# Fitting a minibinder to a Lapidilactobacillus GAF domain

The target is a GAF domain-containing protein from Lapidilactobacillus, and the binder is a helical miniprotein of 85 residues. All structures and outcomes here are computed predictions, untested by experiment.

Target sequence: MDEIILQQFDEIFSDPEYQTDNAVAILANSSALINQLVPDLNWAGFYLWHQEKQQLELGPFQGKIACSTIASATGVCGTAYAEQRPVRVANVHEFAGHIACDAATDSELVIPLTFGDQRIGVLDLDSPKLDRFSERDQTILVQLAAKIATLLTRTASTPNLTHD

Starting design: GLSREERERYAEVFKRHVRENPDYVGYYILMYAAYMEDWSEADLRALLALAERRLDDDDDDDDDFGEMDRTAIELLQRLLEERSQ

In silico complex, binder last:
């Protein structure tokens, strides 16, 4: 995977046309950027932590219809969030407790979206190819997730996107 | 921007993560990179030494975090070079 996505993220969100403190817009355009630059994805997006409900809830994404909620510590997304580490799954059909929101998915990479003590949620990438995400892909996408989390926290005054 | 109290709190969270799970030091360096511009040269050198020991102890290239350790070391080296200017 080419590191150019990190540079393009910085250029986009410093450009006056795209610069914003709107968390929904930041996440929506981040999903679009990932989906445009990372080949062989069938889903790219975010699940956001809802503190009162103690669960992950669907945020902005690119792809087909997805699960609306993920219970605490369940599935790949719940595991990554609860353990605060990336989870790279070469074959989702071998992952115990996998939640199959899209039957086309064969591999998945989930990365916490965290800044300091603020655990915002997760970045979730799905592919219909087995073992789609290499060590290098993970390393670049971890840095991208850190940039997204930093931007959300330092520019948004009300970062909770999943209230109602 | 972050207040001084927020920066200090987030630095303590990072230090706790590294103490509790040093195997993930590379990942935590990359996750908290925005804070390290404010860290002292002594702190950065201590963290670089820890990351280098972690990479030297890696006996399996299949480890999910080996690439992150190498990238974290490169980041720390660049930050230290900037401070020595």
């Amino acid at each position: 995977m080419d590191e150019i996505i990190l540079q393009q993220f910085d250029e986009i969100f410093s450009d006056p046309e795209y610069q914003t403190d709107n968390a929904v817009a930041i996440l929506a355009n981040s999903s679009a950027l990932i989906n445009q630059l990372v080949p062989d994805l069938n889903w790219a997006g975010f699940y956001l932590w809802h503190q009162e409900k103690q669960q992950l809830e669907l945020g902005p994404f690119q792809g087909k219809i997805a699960c609306s909620t993920i219970a605490s510590a369940t599935g790949v997304c719940g595991t990554a969030y609860a353990e605060q580490r990336p989870v790279r799954v070469a074959n989702v059909h071998e992952f115990a407790g996998h939640i199959a929101c899209d039957a086309a998915t064969d591999s998945e990479l989930v990365i916490p979206l965290t800044f300091g003590d603020q655990r915002i949620g997760v970045l979730d990438l799905d592919s219909p190819k087995l073992d789609r995400f290499s060590e290098r892909d993970q390393t670049i996408l971890v840095q991208l997730a850190a940039k997204i989390a930093t931007l959300l926290t330092r520019t948004a005054s009300t970062p909770n996107l999943t209230h109602d | 921007g972050l207040s001084r109290e927020e920066r200090e709190r987030y630095a303590e969270v990072f230090k706790r993560h590294v103490r509790e799970n040093p195997d993930y030091v590379g990942y935590y360096i990359l996750m908290y990179a925005a804070y390290m511009e404010d860290w002292s040269e002594a702190d950065l050198r201590a963290l670089l030494a820890l990351a280098e020991r972690r990479l030297d102890d890696d006996d399996d290239d299949d480890d999910d975090f080996g690439e992150m350790d190498r990238t974290a070391i490169e980041l720390l080296q660049r930050l230290l070079e900037e401070r020595s200017q």

Residues cited with numbers of 83 and above belong to the target, and lower numbers to the binder. The binder's first helix lies along target F115 to Q118, its second reaches P86, V142 and Q143, and its fourth rests against E135, R136 and T139. Salt bridges join binder R9, D64 and E67 to target D117, R88 and R136, respectively.

Each step alters the working design, the best one so far.

## Step 1: Y10L and Y27A

Y10 lies against target F115, G116 and D117 and hydrogen-bonds to Q118, while Y27 covers R85, P86 and V142. With Y10L and Y27A, the binder is predicted to bind about as tightly, and the pair is set aside. L10 retains only G116, and A27 only P86. New contacts elsewhere, including a hydrogen bond from N21 to the target's E83 backbone, may compensate.

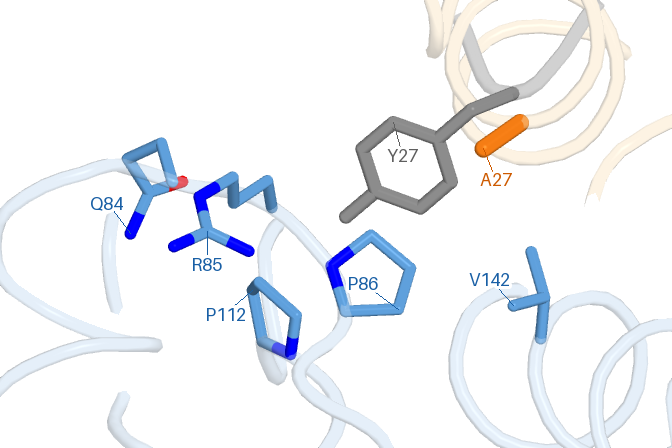
Y27A near Q84, R85, P86, P112 and V142, with the old side chain gray, the new one orange and target residues blue. Throughout, dashed lines are the polar contacts of just the one model drawn; some don't hold up in repeat predictions, and the text doesn't count them.

## Step 2: H17K

Consider H17K, at a first-helix position with no steady target contact. Predicted affinity rises, and the change is kept. K17 only grazes target Q84 and G116, while V13 replaces Y10 against D117. A flexible, positive side chain may suit the neighborhood of acidic D117, but these contacts explain little.

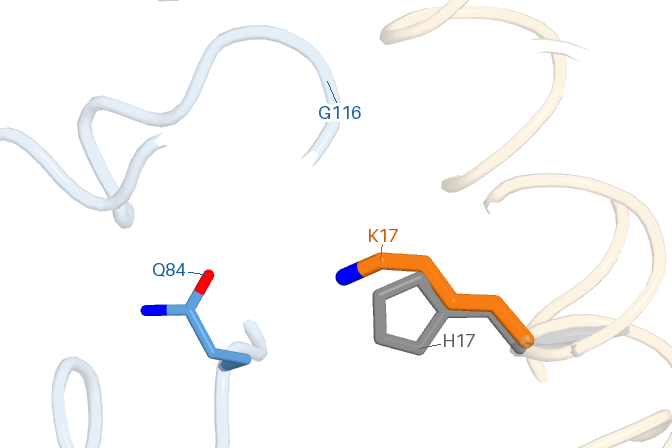
H17K beside target Q84 and G116.

## Step 3: L30V and D61W

L30 rests on target Q143, and loop residue D61 brushes E135. Judged against the working design, L30V with D61W makes no real difference to predicted binding, and neither is adopted. V30 meets V142 and Q143, so a shorter hydrophobic side chain seems adequate. W61 finds no steady partner.

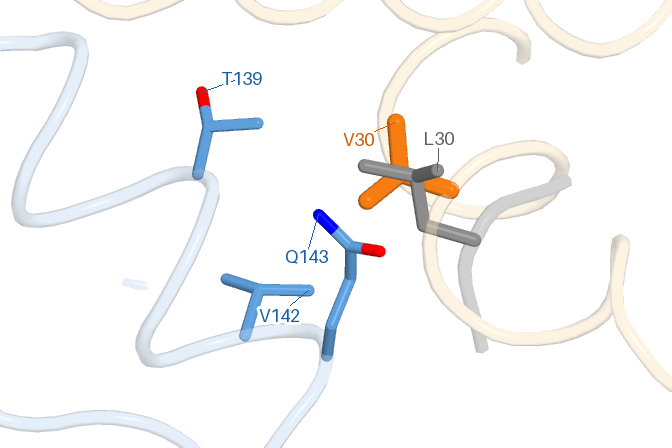
L30V with target T139, V142 and Q143.

## Step 4: M68S

M68 lies across target T139 and V142, with a backbone hydrogen bond to T139. Once M68S is introduced, the modelled interaction weakens, so methionine stays. S68 only skims E135 and T139. Serine is probably too short and polar to cover the nonpolar surface around V142.

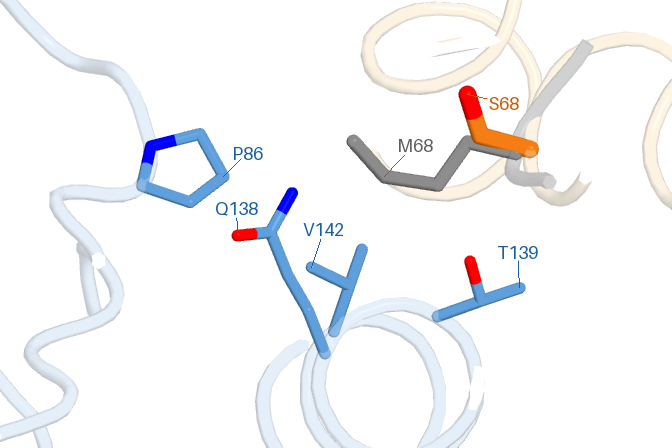
M68S facing target P86, Q138, T139 and V142.

## Step 5: I29V and M31T

In the second helix, I29 has no steady target contact and M31 touches target T114. The predicted consequence of I29V with M31T is stronger binding, and both are carried forward. V29 remains out of contact, while T31 meets A146. Elsewhere, K17 hydrogen-bonds to the G116 backbone, F65 reaches R85 and M68 reaches P86. The smaller side chains may let the binder settle better, though their contributions cannot be separated.

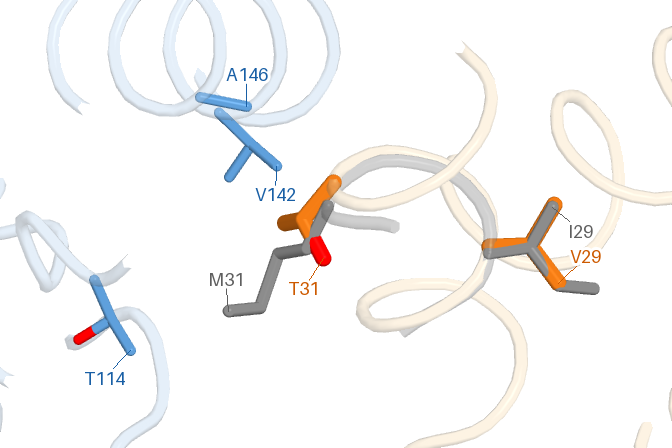
M31T and I29V, with target T114, V142 and A146.

## Step 6: Y35I and M68L

Y35 leans on target F115, and M68 now spans P86, T139 and V142. The computed reading of Y35I with M68L is a probable loss of affinity, and both are dropped. I35 has no steady contact. L68 keeps T139 and V142 but misses P86. Lost aromatic packing, leucine's shorter reach or both could be responsible.

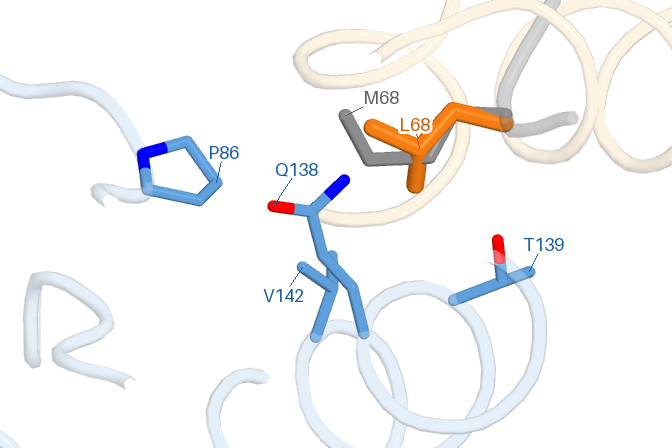
M68L facing target P86, Q138, T139 and V142.

## Step 7: E67R and R70S

E67 touches target E135 and T139, its backbone hydrogen-bonding to E135, which R70 also grazes. With E67R and R70S, the binder is predicted to bind less tightly, so the working design stands. R67 puts a positive charge beside target R136, and S70 makes no steady contact. Repulsion is a plausible cause, although R70S may contribute.

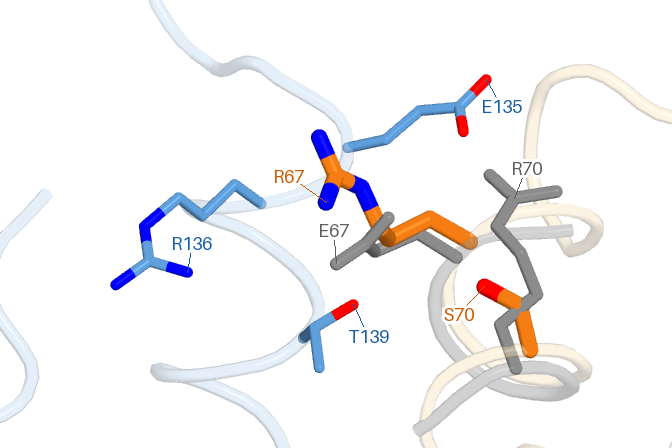
E67R and R70S near target E135, R136 and T139.

## Step 8: T31W

Consider T31W, where threonine sits against target A146. Predicted affinity falls, and threonine is retained. W31 reaches I111, L113, T114, V142, A145, A146 and A149 and hydrogen-bonds to the T114 backbone, but Y27 and F65 lose R85, and V13 loses D117. The bulky ring may gain its own contacts by displacing the rest of the interface.

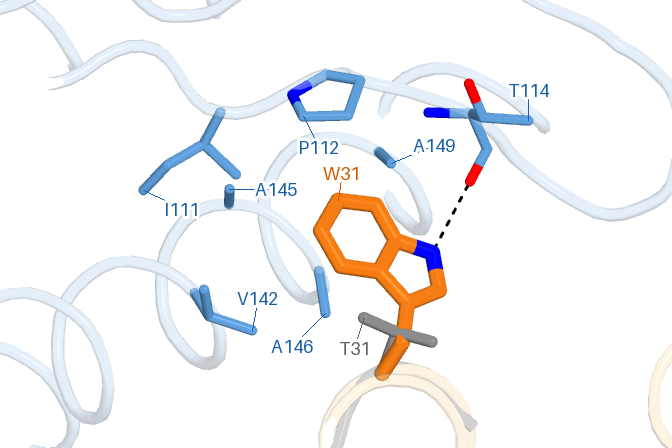
T31W among target I111, P112, T114, V142, A145, A146 and A149.

## Step 9: K17H and Y35D

K17 hydrogen-bonds to the target's G116 backbone, and Y35 rests on F115. Against the working design, K17H with Y35D diminishes predicted binding and is discarded. D35 keeps F115 and forms a salt bridge with R154, but H17 merely brushes G116. Step 2 also favored lysine over histidine, so the reversal may account for the loss.

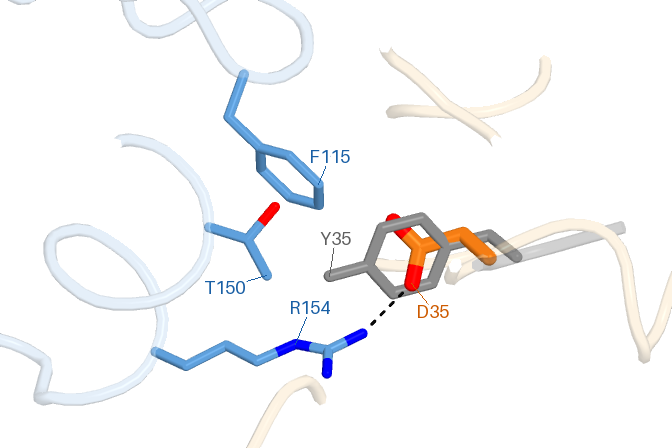
Y35D with target F115, T150 and R154.

## Step 10: Y32M and E67D

Y32 now has no steady target contact, while E67 lies against target E135 and T139. Once Y32M and E67D are introduced, the modelled interaction strengthens, and both join the working design. M32 meets F115. D67 forms a salt bridge with R136 and a hydrogen bond to T139, and T71 gains a hydrogen bond to R136. The shorter acid seems to place its charge well, though methionine's nonpolar contact may share the credit.

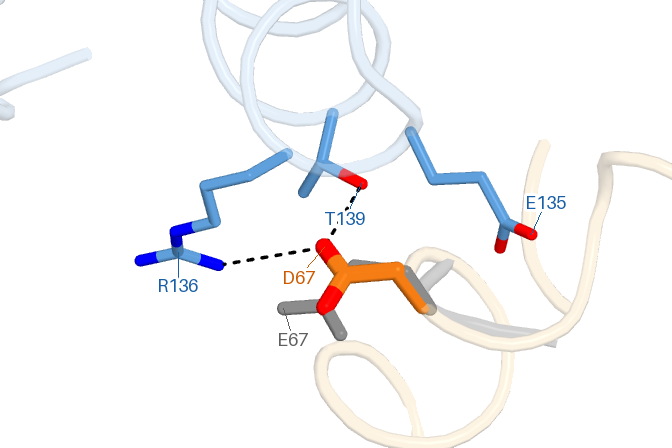
E67D beside target E135, R136 and T139.

## Step 11: E81A

E81, late in the fourth helix, has no steady target contact. The expected consequence of E81A is preserved binding, and the change is not taken up. Alanine makes no contact either, as suits a position away from the interface.

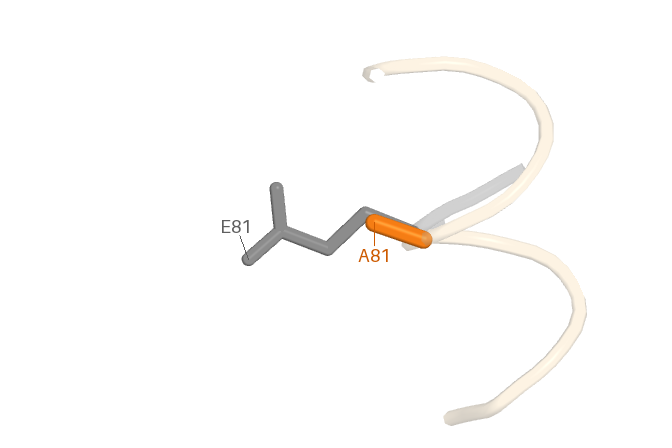
E81A, with no target residue close enough to be drawn.

## Step 12: Y35Q and M68S

Y35 touches target F115 and T150, and M68 covers P86, Q138, T139 and V142. The prediction for Y35Q with M68S is a likely drop in affinity, and neither is kept. Q35 hydrogen-bonds to the backbone of T114, G116 and A146, and S68 to T139. As step 4 suggests, these polar contacts probably cannot replace methionine's packing.

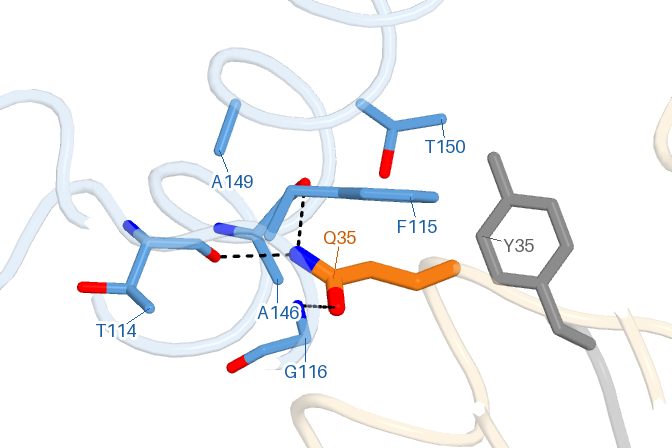
Y35Q near target T114, F115, G116, A146, A149 and T150, with the old binder laid onto the new pose.

## Step 13: D64R and D67M

D64 and D67 form salt bridges with target R88 and R136, respectively. With D64R and D67M, the binder is expected to hold less tightly, so both aspartates remain. R64 just grazes Q138, while M67 still touches E135 and R136. Both salt bridges disappear, which probably explains the decline without showing which matters more.

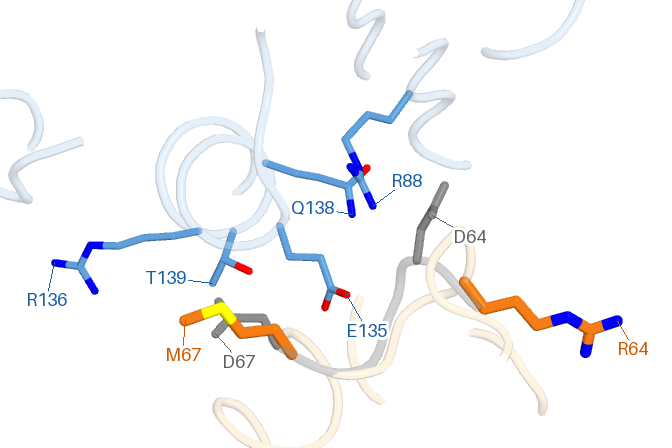
D67M and D64R with target R88, E135, R136, Q138 and T139.

## Step 14: L2Y and Y35T

Consider L2Y with Y35T, where L2 touches target R154 and Y35 touches F115 and T150. Predicted affinity is about level, and the pair is left out. Y2 meets both F115 and R154, while T35 keeps only F115. The new ring may make up for the one removed.

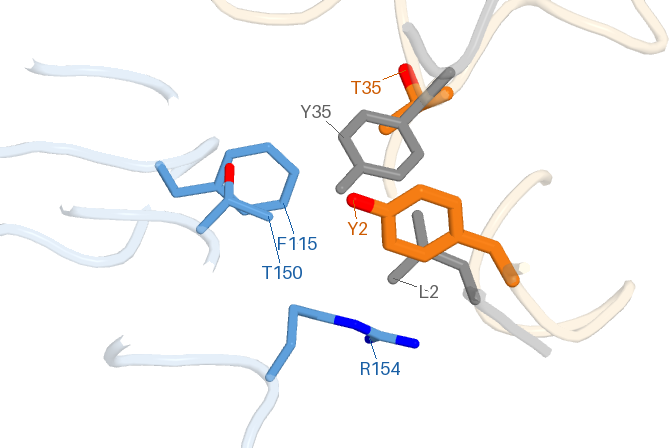
L2Y and Y35T around target F115, T150 and R154.

## Step 15: V13I

V13 sits against target G116 and D117. Compared with the working design, V13I leaves predicted binding essentially unchanged, and valine stays. I13 touches the same residues, so its extra carbon apparently adds little.

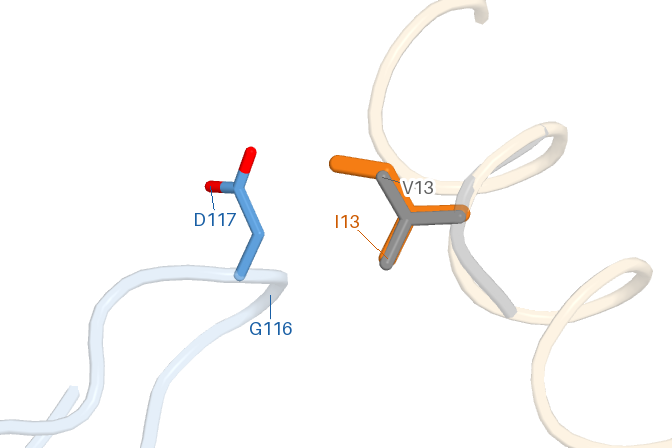
V13I against target G116 and D117.

## Step 16: D67Y

D67 pairs with target R136 and hydrogen-bonds to T139. Once D67Y is introduced, the modelled interaction weakens, and aspartate is retained. Y67 touches E135, R136 and T139 and hydrogen-bonds to R136, but cannot form the salt bridge, and neighboring M68 loses P86. This lone change suggests that a compact acid suits the site better than a large neutral ring.

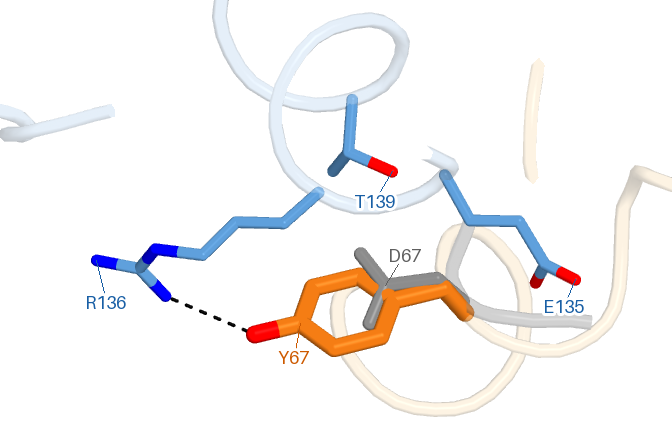
D67Y beside target E135, R136 and T139.

## What the target wants

The best design is the one from step 10, carrying H17K, I29V, M31T, Y32M and E67D. It is predicted to bind far better than the start, with a confidently modelled interface.

Final design: GLSREERERYAEVFKRKVRENPDYVGYYVLTMAAYMEDWSEADLRALLALAERRLDDDDDDDDDFGDMDRTAIELLQRLLEERSQ

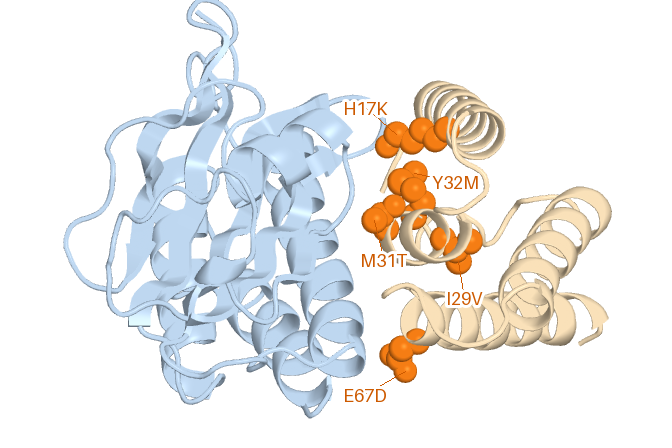
The final complex, with the target pale blue, the binder pale orange and side chains that differ from the start as orange spheres.

The predictions favor a long nonpolar side chain at binder position 68, where methionine covers target P86, T139 and V142, with Y27, L30 and F65 lining the same region. Beside it they favor acids: aspartate at 67 for target R136 and, less certainly, at 64 for R88.

Along target F115 to D117, they favor lysine over histidine at binder position 17, with R9 pairing with D117 and valine or isoleucine at 13. Position 31 appears to suit a small residue such as threonine against A146. Binder M32 and Y35 cover F115, though neither was changed alone, and position 81 seems indifferent to losing its charge.

The changes to avoid are serine at 68, tryptophan at 31 and, on the variants tried, positive or bulky neutral residues at 67. Added contacts or hydrogen bonds do not reliably improve predicted binding when they cost packing or charge pairing elsewhere.